Q: Let's start with a histidine in a loop of the target, a TnsD family Tn7-like transposition protein from Enterobacteriaceae (perhaps one domain of it). What surrounds it? Here are the sequences, numbered sequentially along each chain.
Target: SLPTKINIFTELLIKSMAVRGFSLASIAEKNSLSEGAVSSVISSCYGLCSWRKKCKKDSLRRRHKQKILRFIHNQSVSITRKLVKESCYASFYWLNKHECDWLNSCLPKTIRCYKNKRVDWSERDIISSSLINDVLSQGQYSMSLTSLDALLGGHGWLLKYRDKLPMTMILLRKMELIK
Starting antibody, heavy-chain then light-chain variable domain: VH: EVQLVQSGAEVKKPGASVKVSCKASGYNFFIFGHYWVRQAPGQGLEWIGEINLFFGVINFNEKFKSRATLTVDTSTSTAYLELSSLRSEDTAVYYCARNGRYSYWGQGTLVTVSS VL: DIQMTQSPSSLSASVGDRVTITCKASQNVNKYFAWFQQKPGKAPKGLIYSADKLESGVPSRFSGSGSGTDFTLTISSLQPEDFATYYCQQSDGGLSTFGQGTKVEIK

In silico complex, binder last:
């Protein structure tokens, strides 16, 4: 039931603002109450908490979609997923979480421009050493360096990037393929 | 099963651009290099370039470097070749291929450039 | 830039013949070298990778040899299905070049 110290008119104002999707902080400030007191009033009313969250989410969804669409319209050509992400950070992240299919439908399919990211060489080292260990576990000890490079689509790149691949290099030395 | 499926034939006018897609399935798209080769009617194979996500490398045949763009969409495992400022001598079948111990090739995409 | 010179440009042979195709790189490509077969109207098919490793499903009559600049594809006993055009490819350092091709025809 309701807190005993809140009068009916204050309670109705709290509920009215909640129906319209106002935040707990805004409702608390307007009514000179704690957020806890406001939350208690809202929770005492069947379905109101869920309704307020829905209205807030609908408003955010509309605003974020509008920001993305305005940005795309103003760019006219050469839209990339990276450009949208960098220019509309909050809207991109929110829509990716809650409206992923819509976001993907309005953006170009060309994503993950390779030049934008540093290679995670620690991850690559783990993967390359694991693949080579799998070859050894299958008894393929006569693999050449070029054949091992080929497991990763390399063109001499295991050695070119050796300073980035210490675990892999240790393994290649054990196989006597490098010094 | 490893498959590379390319987009359909294109007819373009000189000066236009074309973007050929190559959808991969049956393997970890991230690990291997994907490269593009073209073959003009009655001619041999001509390497265009390669994108390799694992090592973070994009390489081009110098002949195409100013006009070719290689991109990928890792969410759909699709590689793209875009060739701009097309000329009649760009008329060819364009192939995508994956490298590795075993090579896999797409079925080819005929691009015809005519006035 | 690495040039690939493939010899011969064409040859005529009979079923059962031993066929040898050579490819010369203008500089050392180590073993970053491959051989491909192409039949009319079809995409190329890989035969040999790393200069001398047979791809899965390729008949054992095909073999590759060489390292550095001089490479050889050998078909020990030519079969009717082997009449095709053959291409060499170097890919050292990630800048690739194909040879001009060798057409193997029925004699």

A: It is the target's His155, and both chains meet it: heavy-chain Glu50 and Asn99, and light-chain Tyr32, Ser91 and Gly93. Beside it, heavy-chain Phe54 lies along the target's Arg124, and heavy-chain Phe55 sits among Trp121, Leu152, Trp157 and Tyr161. Structures and rankings alike come from a structure prediction model's view of each variant's interface, not from measurement.

Q: The first round makes two mutations: heavy-chain arginine 101 to tyrosine, in CDR-H3, and light-chain serine 50 to proline, in CDR-L2. Arg101 touches the target's Ala150 and Leu151; Ser50 touches Thr146. What happens?

A: The pair ranks better and becomes the parent sequence. Tyr101 pairs backbone to backbone with Ala150 and keeps Leu151, while Pro50 stays on Thr146. The binder also shifts, bringing light-chain Tyr49 onto Ala150. An aromatic ring probably suits this apolar patch, but the two mutations can't be separated.

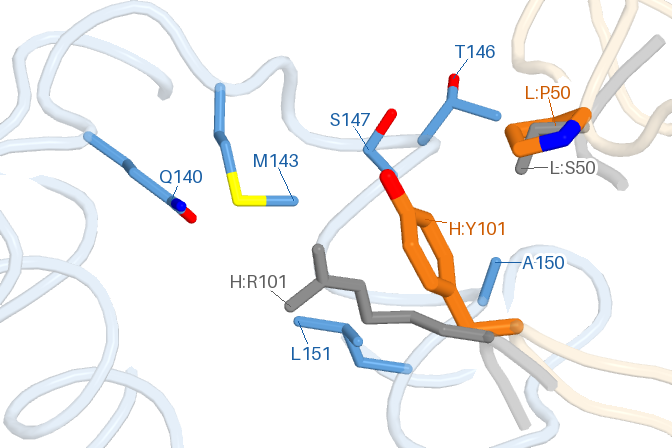
Heavy-chain arginine 101 to tyrosine and light-chain serine 50 to proline, with old side chains gray, new ones orange and target residues blue, including Ala150 and Leu151. The close-ups each come from a single predicted structure, whose polar contacts are dashed; the text counts only contacts that most of the models share.

Q: Next, heavy-chain phenylalanine 54 to tryptophan, in CDR-H2, with light-chain proline 50 to leucine. Phe54 lies against the target's Arg124, Ile127, Ser128 and Leu152, and its backbone hydrogen-bonds to Arg124.

A: This round is predicted to be severely damaging, so the parent sequence stands. The model settles on no reliable placement, leaving no new contacts to read. Tryptophan's extra bulk may be too much for the space Phe54 fills, though leucine 50 could share the blame.

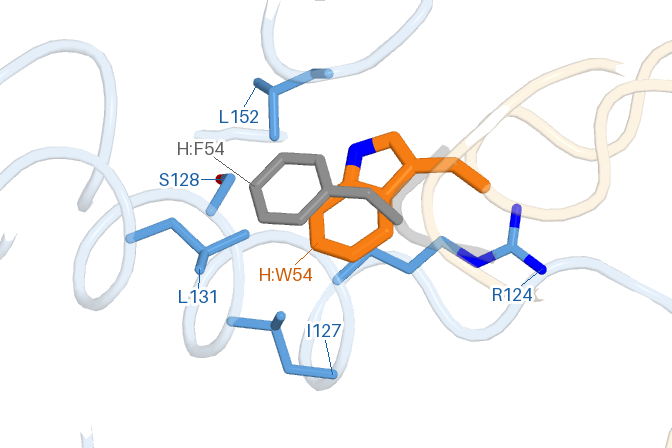
Heavy-chain phenylalanine 54 to tryptophan, near the target's Arg124, Ile127 and Leu152.

Q: And heavy-chain asparagine 52 to tryptophan with phenylalanine 54 to glutamine, both in CDR-H2? Asn52's side chain hydrogen-bonds to the backbone of the target's Gly153 and rests on Trp157.

A: It is far less likely to bind, by the model, and is not kept. Again no dependable pose emerges. The likely cost is twofold: tryptophan can't readily replace asparagine's polar contact, and glutamine puts a polar group where Phe54 met apolar side chains.

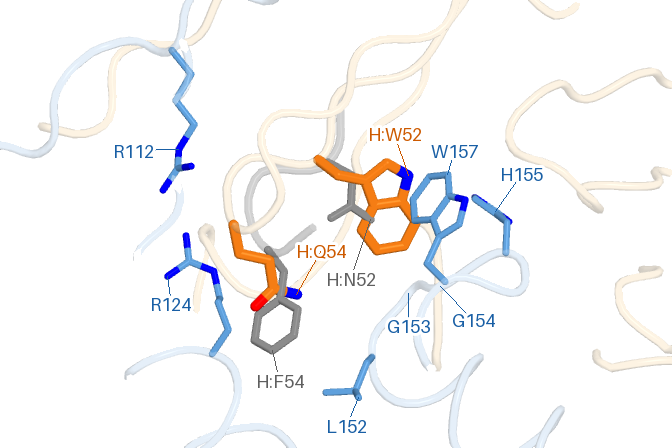
Heavy-chain phenylalanine 54 to glutamine and asparagine 52 to tryptophan, laid onto the earlier design's pose, near the target's Arg124, Gly153 and Trp157.

Q: Now heavy-chain isoleucine 58 to lysine, in CDR-H2, and asparagine 99 to histidine, in CDR-H3. Ile58 touches the target's Tyr114; Asn99 hydrogen-bonds to His155 and to the backbone of Gly153.

A: The double mutant is predicted to be tolerated, ranking about level, so the parent sequence is unchanged. Lysine 58 finds no lasting contact. Histidine 99 still bonds to His155 but trades the Gly153 backbone for Gly154's. In the shifted pose, light-chain Tyr32 loses Asp149. Histidine can probably stand in because it, too, is polar and can hydrogen-bond.

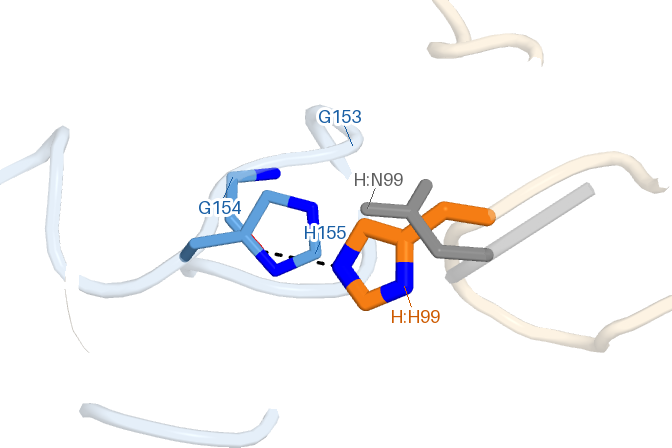
Heavy-chain asparagine 99 to histidine, near the target's Gly153, Gly154 and His155.

Q: What of heavy-chain isoleucine 58 to valine alongside tyrosine 101 to arginine? Ile58 still rests on the target's Tyr114, and Tyr101 on Leu151, with its backbone pairing to Ala150.

A: The combination ranks worse and is dropped. Arg101 keeps the Ala150 pairing and the Leu151 contact, so its own contacts don't explain the drop. Valine 58, being smaller, hardly reaches Tyr114, and Phe54 loses Leu152. That thinner apolar contact may be the cause.

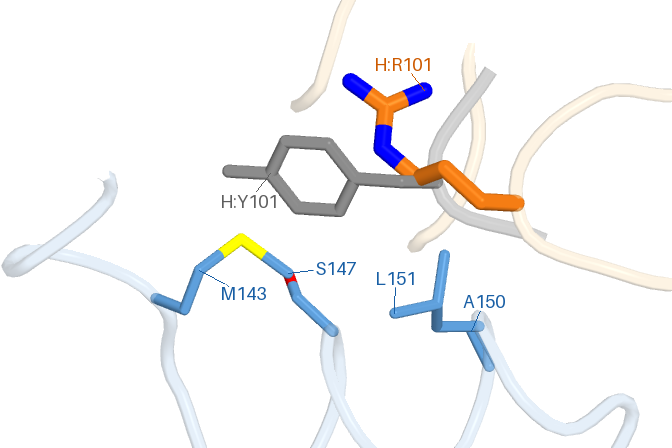
Heavy-chain tyrosine 101 to arginine, near the target's Ser147, Ala150 and Leu151.

Q: The next round changes heavy-chain tyrosine 101 to threonine and light-chain glycine 94 to methionine, in CDR-L3. Gly94 only grazes the target's His155 and Trp157.

A: It is computed to be strongly unfavorable, so the parent sequence stays. Threonine 101 makes only glancing contact with Ser147, Ala150 and Leu151, and methionine 94 finds nothing stable. Light-chain Ser91 also loses a hydrogen bond to His155. Threonine is probably too short here, though methionine's part is unresolved.

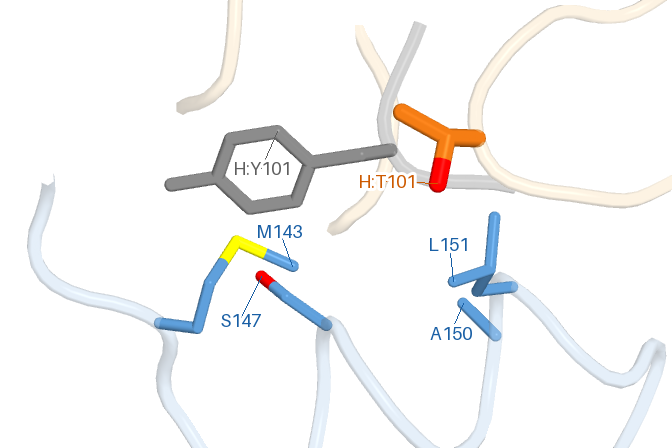
Heavy-chain tyrosine 101 to threonine, near the target's Ala150 and Leu151.

Q: Consider heavy-chain leucine 53 to arginine and glycine 56 to alanine, both in CDR-H2. Leu53's backbone hydrogen-bonds to the target's Arg124; Gly56 skims Lys117 and Val119.

A: This pair is predicted to bind worse, and it is not carried forward. Arg53 keeps the backbone bond but brings a positive charge close to the target's own Arg124, a likely repulsion. Phe54 loses Leu152 and Phe55 loses Gly154 as the pose moves.

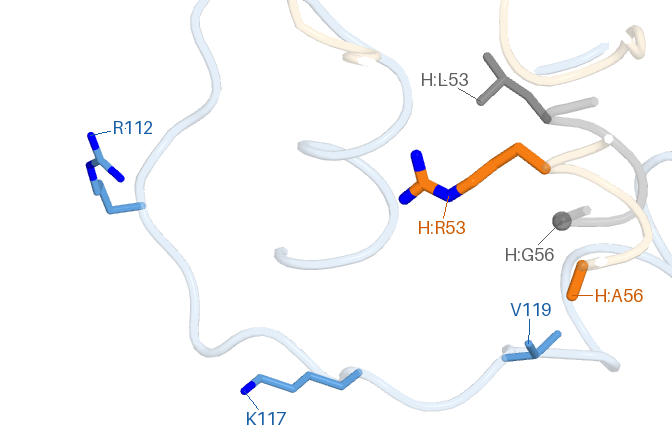
Heavy-chain leucine 53 to arginine and glycine 56 to alanine, near the target's Arg112, Lys117 and Val119.

Q: How about heavy-chain phenylalanine 55 to serine, in CDR-H2, with light-chain serine 91 to glycine, in CDR-L3? Phe55 sits among the target's Trp121, Leu152, Trp157, Leu158 and Tyr161; Ser91 hydrogen-bonds to His155.

A: By a wide margin, it ranks worse, and the parent sequence holds. The model has no trustworthy pose to offer. Serine is too small and polar to replace a ring in that aromatic setting, which is the probable reason, but glycine 91 also gives up a side chain beside His155.

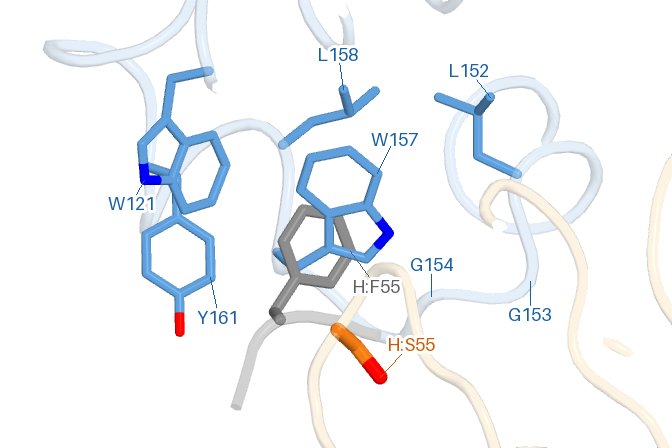
Heavy-chain phenylalanine 55 to serine, near the target's Trp121, Leu152, Trp157 and Tyr161.

Q: Then heavy-chain leucine 53 to glutamate with light-chain tyrosine 32 to serine, in CDR-L1. Tyr32 covers the target's Thr146, His155 and Gly156, and hydrogen-bonds to Asp149 and the Gly156 backbone.

A: The model expects a heavy loss of binding, and neither mutation is kept. The predicted placement is too uncertain to interpret. Serine lacks the ring that spans those residues, a plausible cause, but glutamate 53 changes at the same time.

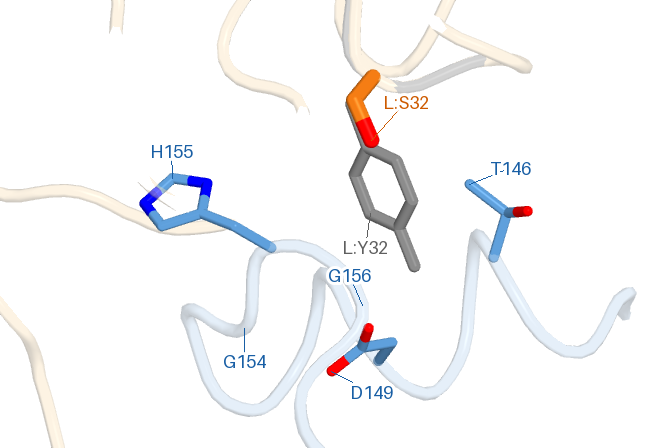
Light-chain tyrosine 32 to serine, laid onto the earlier design's pose, near the target's Asp149, His155 and Gly156.

Q: Try heavy-chain phenylalanine 32 to leucine, in CDR-H1, and phenylalanine 54 to tyrosine. Phe32 lightly brushes the target's Leu151.

A: Predicted to be very damaging, this pair leaves the parent sequence in place. Yet leucine 32 gains Leu152, and tyrosine 54 keeps most of phenylalanine's contacts while adding hydrogen bonds to Ser128 and the Arg124 backbone. The contacts don't explain the result.

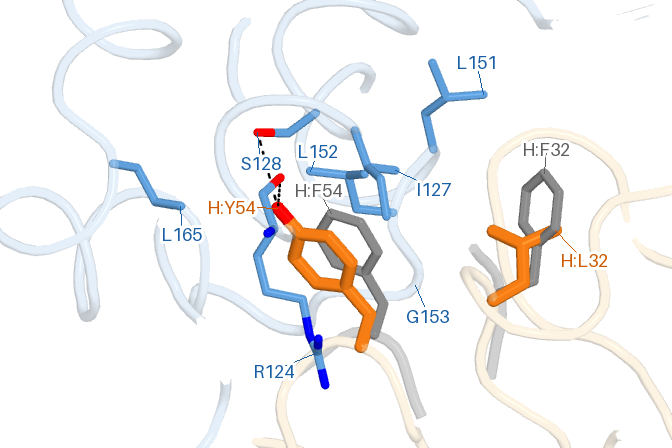
Heavy-chain phenylalanine 54 to tyrosine and phenylalanine 32 to leucine, with the old binder laid onto the new pose, near the target's Arg124, Ser128 and Leu152.

Q: And heavy-chain leucine 53 to tyrosine with light-chain proline 50 to isoleucine? Leu53 offers its backbone bond to the target's Arg124, and Pro50 rests on Thr146.

A: Less likely to bind, by the model, the pair is set aside. Isoleucine 50 keeps Thr146 and adds Ala150, but tyrosine 53 barely meets Lys117 and Arg124 and loses the backbone bond. That loss, with Phe55 slipping from Leu158, may outweigh the gain.

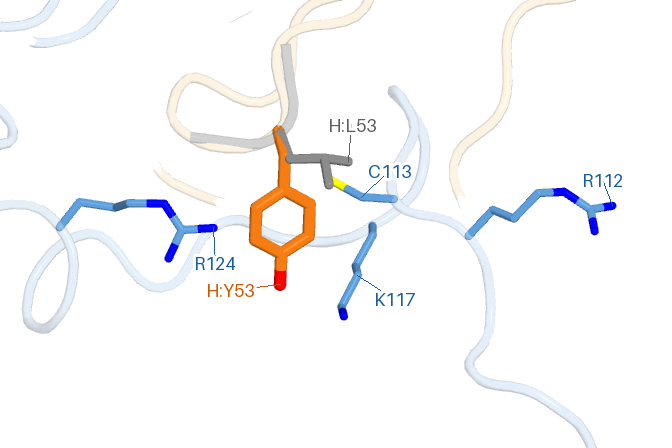
Heavy-chain leucine 53 to tyrosine, near the target's Lys117 and Arg124.

Q: The following round turns heavy-chain phenylalanine 30 to methionine, in CDR-H1, and light-chain lysine 53 to arginine, in CDR-L2. Phe30 has no lasting contact in the parent sequence; Lys53 just grazes the target's Ser147.

A: Together they are predicted to be advantageous, and both join the parent sequence. Direct gains are small: methionine 30 skims Arg124, and arginine 53 holds nothing firmly. Elsewhere, heavy-chain Ile31 reaches Leu131 and Tyr101 reaches Ser147. The contacts don't show which mutation matters.

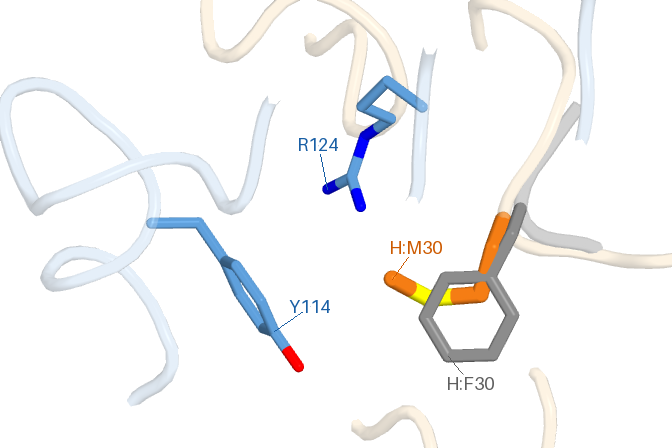
Heavy-chain phenylalanine 30 to methionine, with the old binder laid onto the new pose, near the target's Tyr114 and Arg124.

Q: On that parent sequence, heavy-chain phenylalanine 32 goes to valine and tyrosine 101 to arginine. Phe32 grazes the target's Leu151 and Gly153; Tyr101 touches Met143, Ser147 and Leu151, and pairs with Ala150's backbone.

A: The model ranks this double mutant better, and it becomes the parent sequence. Valine 32 only grazes Leu151 and Leu152, and arginine 101 keeps Leu151 alone. Asn52 gains a bond to Leu152's backbone, but Asn99 loses Gly153's. This mixed tally doesn't account for the improvement.

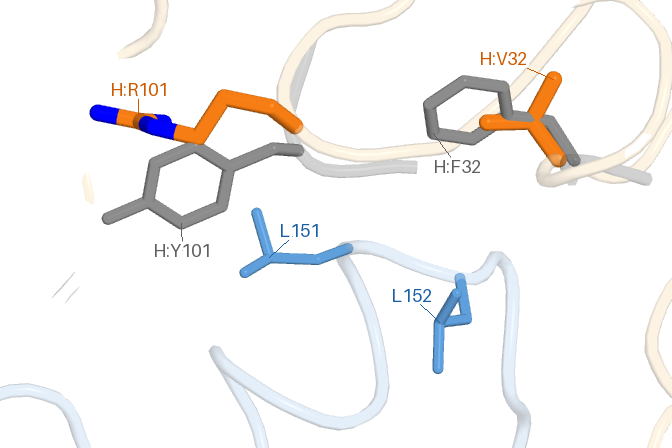
Heavy-chain tyrosine 101 to arginine and phenylalanine 32 to valine, with the old binder laid onto the new pose, near the target's Leu151 and Leu152.

Q: What about heavy-chain valine 32 to aspartate with light-chain tyrosine 32 to alanine? Tyr32 still holds the target's Asp149, His155 and Gly156.

A: It is computed to be highly unfavorable, so the parent sequence remains. No convincing pose comes back. Alanine removes both the ring and the hydroxyl, and aspartate puts a charge beside leucines; either could plausibly hurt.

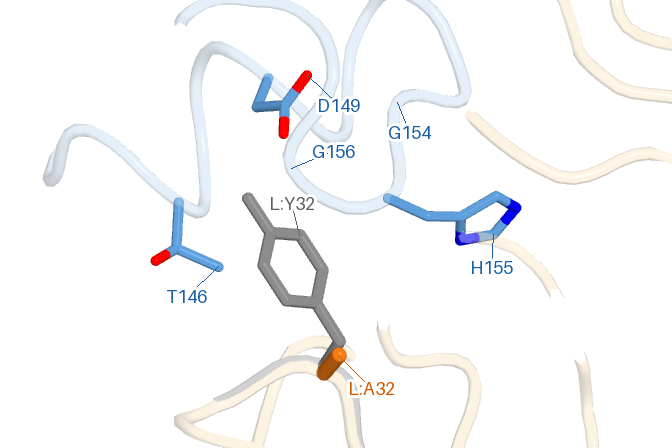
Light-chain tyrosine 32 to alanine, laid onto the earlier design's pose, near the target's Asp149, His155 and Gly156.

Q: Now heavy-chain arginine 101 to methionine and light-chain arginine 53 to glutamate. Arg101 touches the target's Leu151, and Arg53 now lies on Met143.

A: This version is predicted to bind worse and is not adopted. Methionine 101 touches Met143 and Leu151, and glutamate 53 hydrogen-bonds to Ser147. Asn52 loses its bond to Leu152's backbone, but Asn99 regains Gly153's, so contacts alone don't settle the cause.

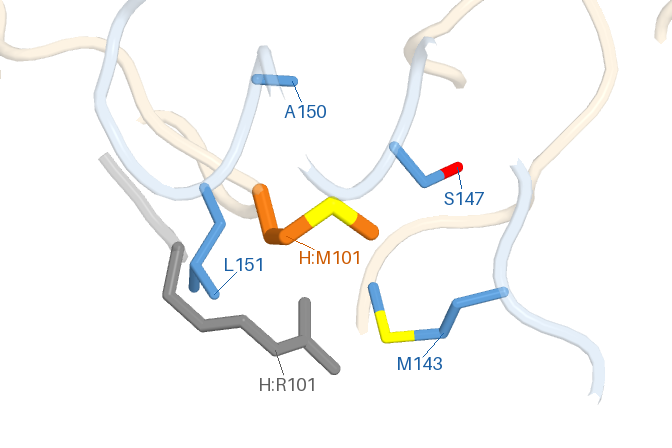
Heavy-chain arginine 101 to methionine, near the target's Met143, Ala150 and Leu151.

Q: Where does the parent sequence finish?

A: The best design is the one from the round that paired heavy-chain valine 32 with arginine 101. It ranks far better than the start, from which it differs by heavy-chain methionine 30 and valine 32 and light-chain proline 50 and arginine 53. Heavy-chain residue 101 is back to its original arginine.
Final heavy-chain then light-chain variable domain: VH: EVQLVQSGAEVKKPGASVKVSCKASGYNFMIVGHYWVRQAPGQGLEWIGEINLFFGVINFNEKFKSRATLTVDTSTSTAYLELSSLRSEDTAVYYCARNGRYSYWGQGTLVTVSS VL: DIQMTQSPSSLSASVGDRVTITCKASQNVNKYFAWFQQKPGKAPKGLIYPADRLESGVPSRFSGSGSGTDFTLTISSLQPEDFATYYCQQSDGGLSTFGQGTKVEIK

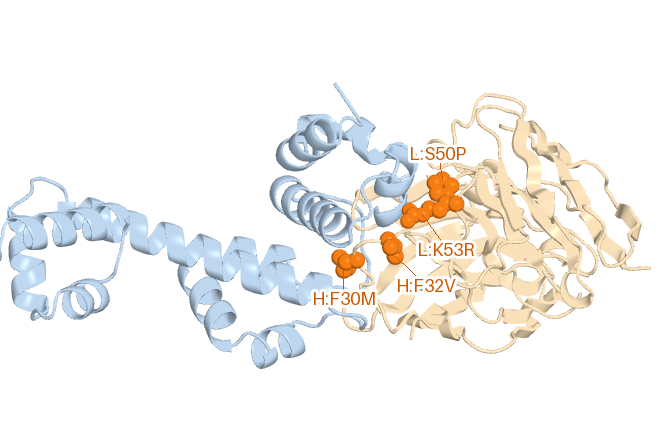
The whole final complex, target pale blue and binder pale orange, with the side chains that differ from the start as orange spheres.

Q: So what does this target want from a binder?

A: The predictions favor phenylalanine at heavy-chain 54 and 55, filling the apolar and aromatic surface around the target's Leu152 and Trp157. Tryptophan, glutamine and tyrosine at 54, and serine at 55, all came in rounds that ranked far worse, always with a partner mutation. Light-chain 32 favors tyrosine, which joins Asp149, His155 and Gly156; serine and alanine both accompanied large drops. Around His155 and the neighboring glycines, small polar side chains fit: heavy-chain Asn52 and Asn99 and light-chain Ser91, with histidine at 99 perhaps tolerated.

At heavy-chain 53, leucine is the safer choice, since arginine, glutamate and tyrosine all appeared in losing pairs; added positive charge near Arg124 looks especially doubtful. Heavy-chain 101 depends on its surroundings: arginine and tyrosine each appear in favorable rounds, while threonine looks too short. Light-chain proline 50 was never bettered, though its replacements were never tested alone. Because every round paired mutations, these remain preferences to test, not rules.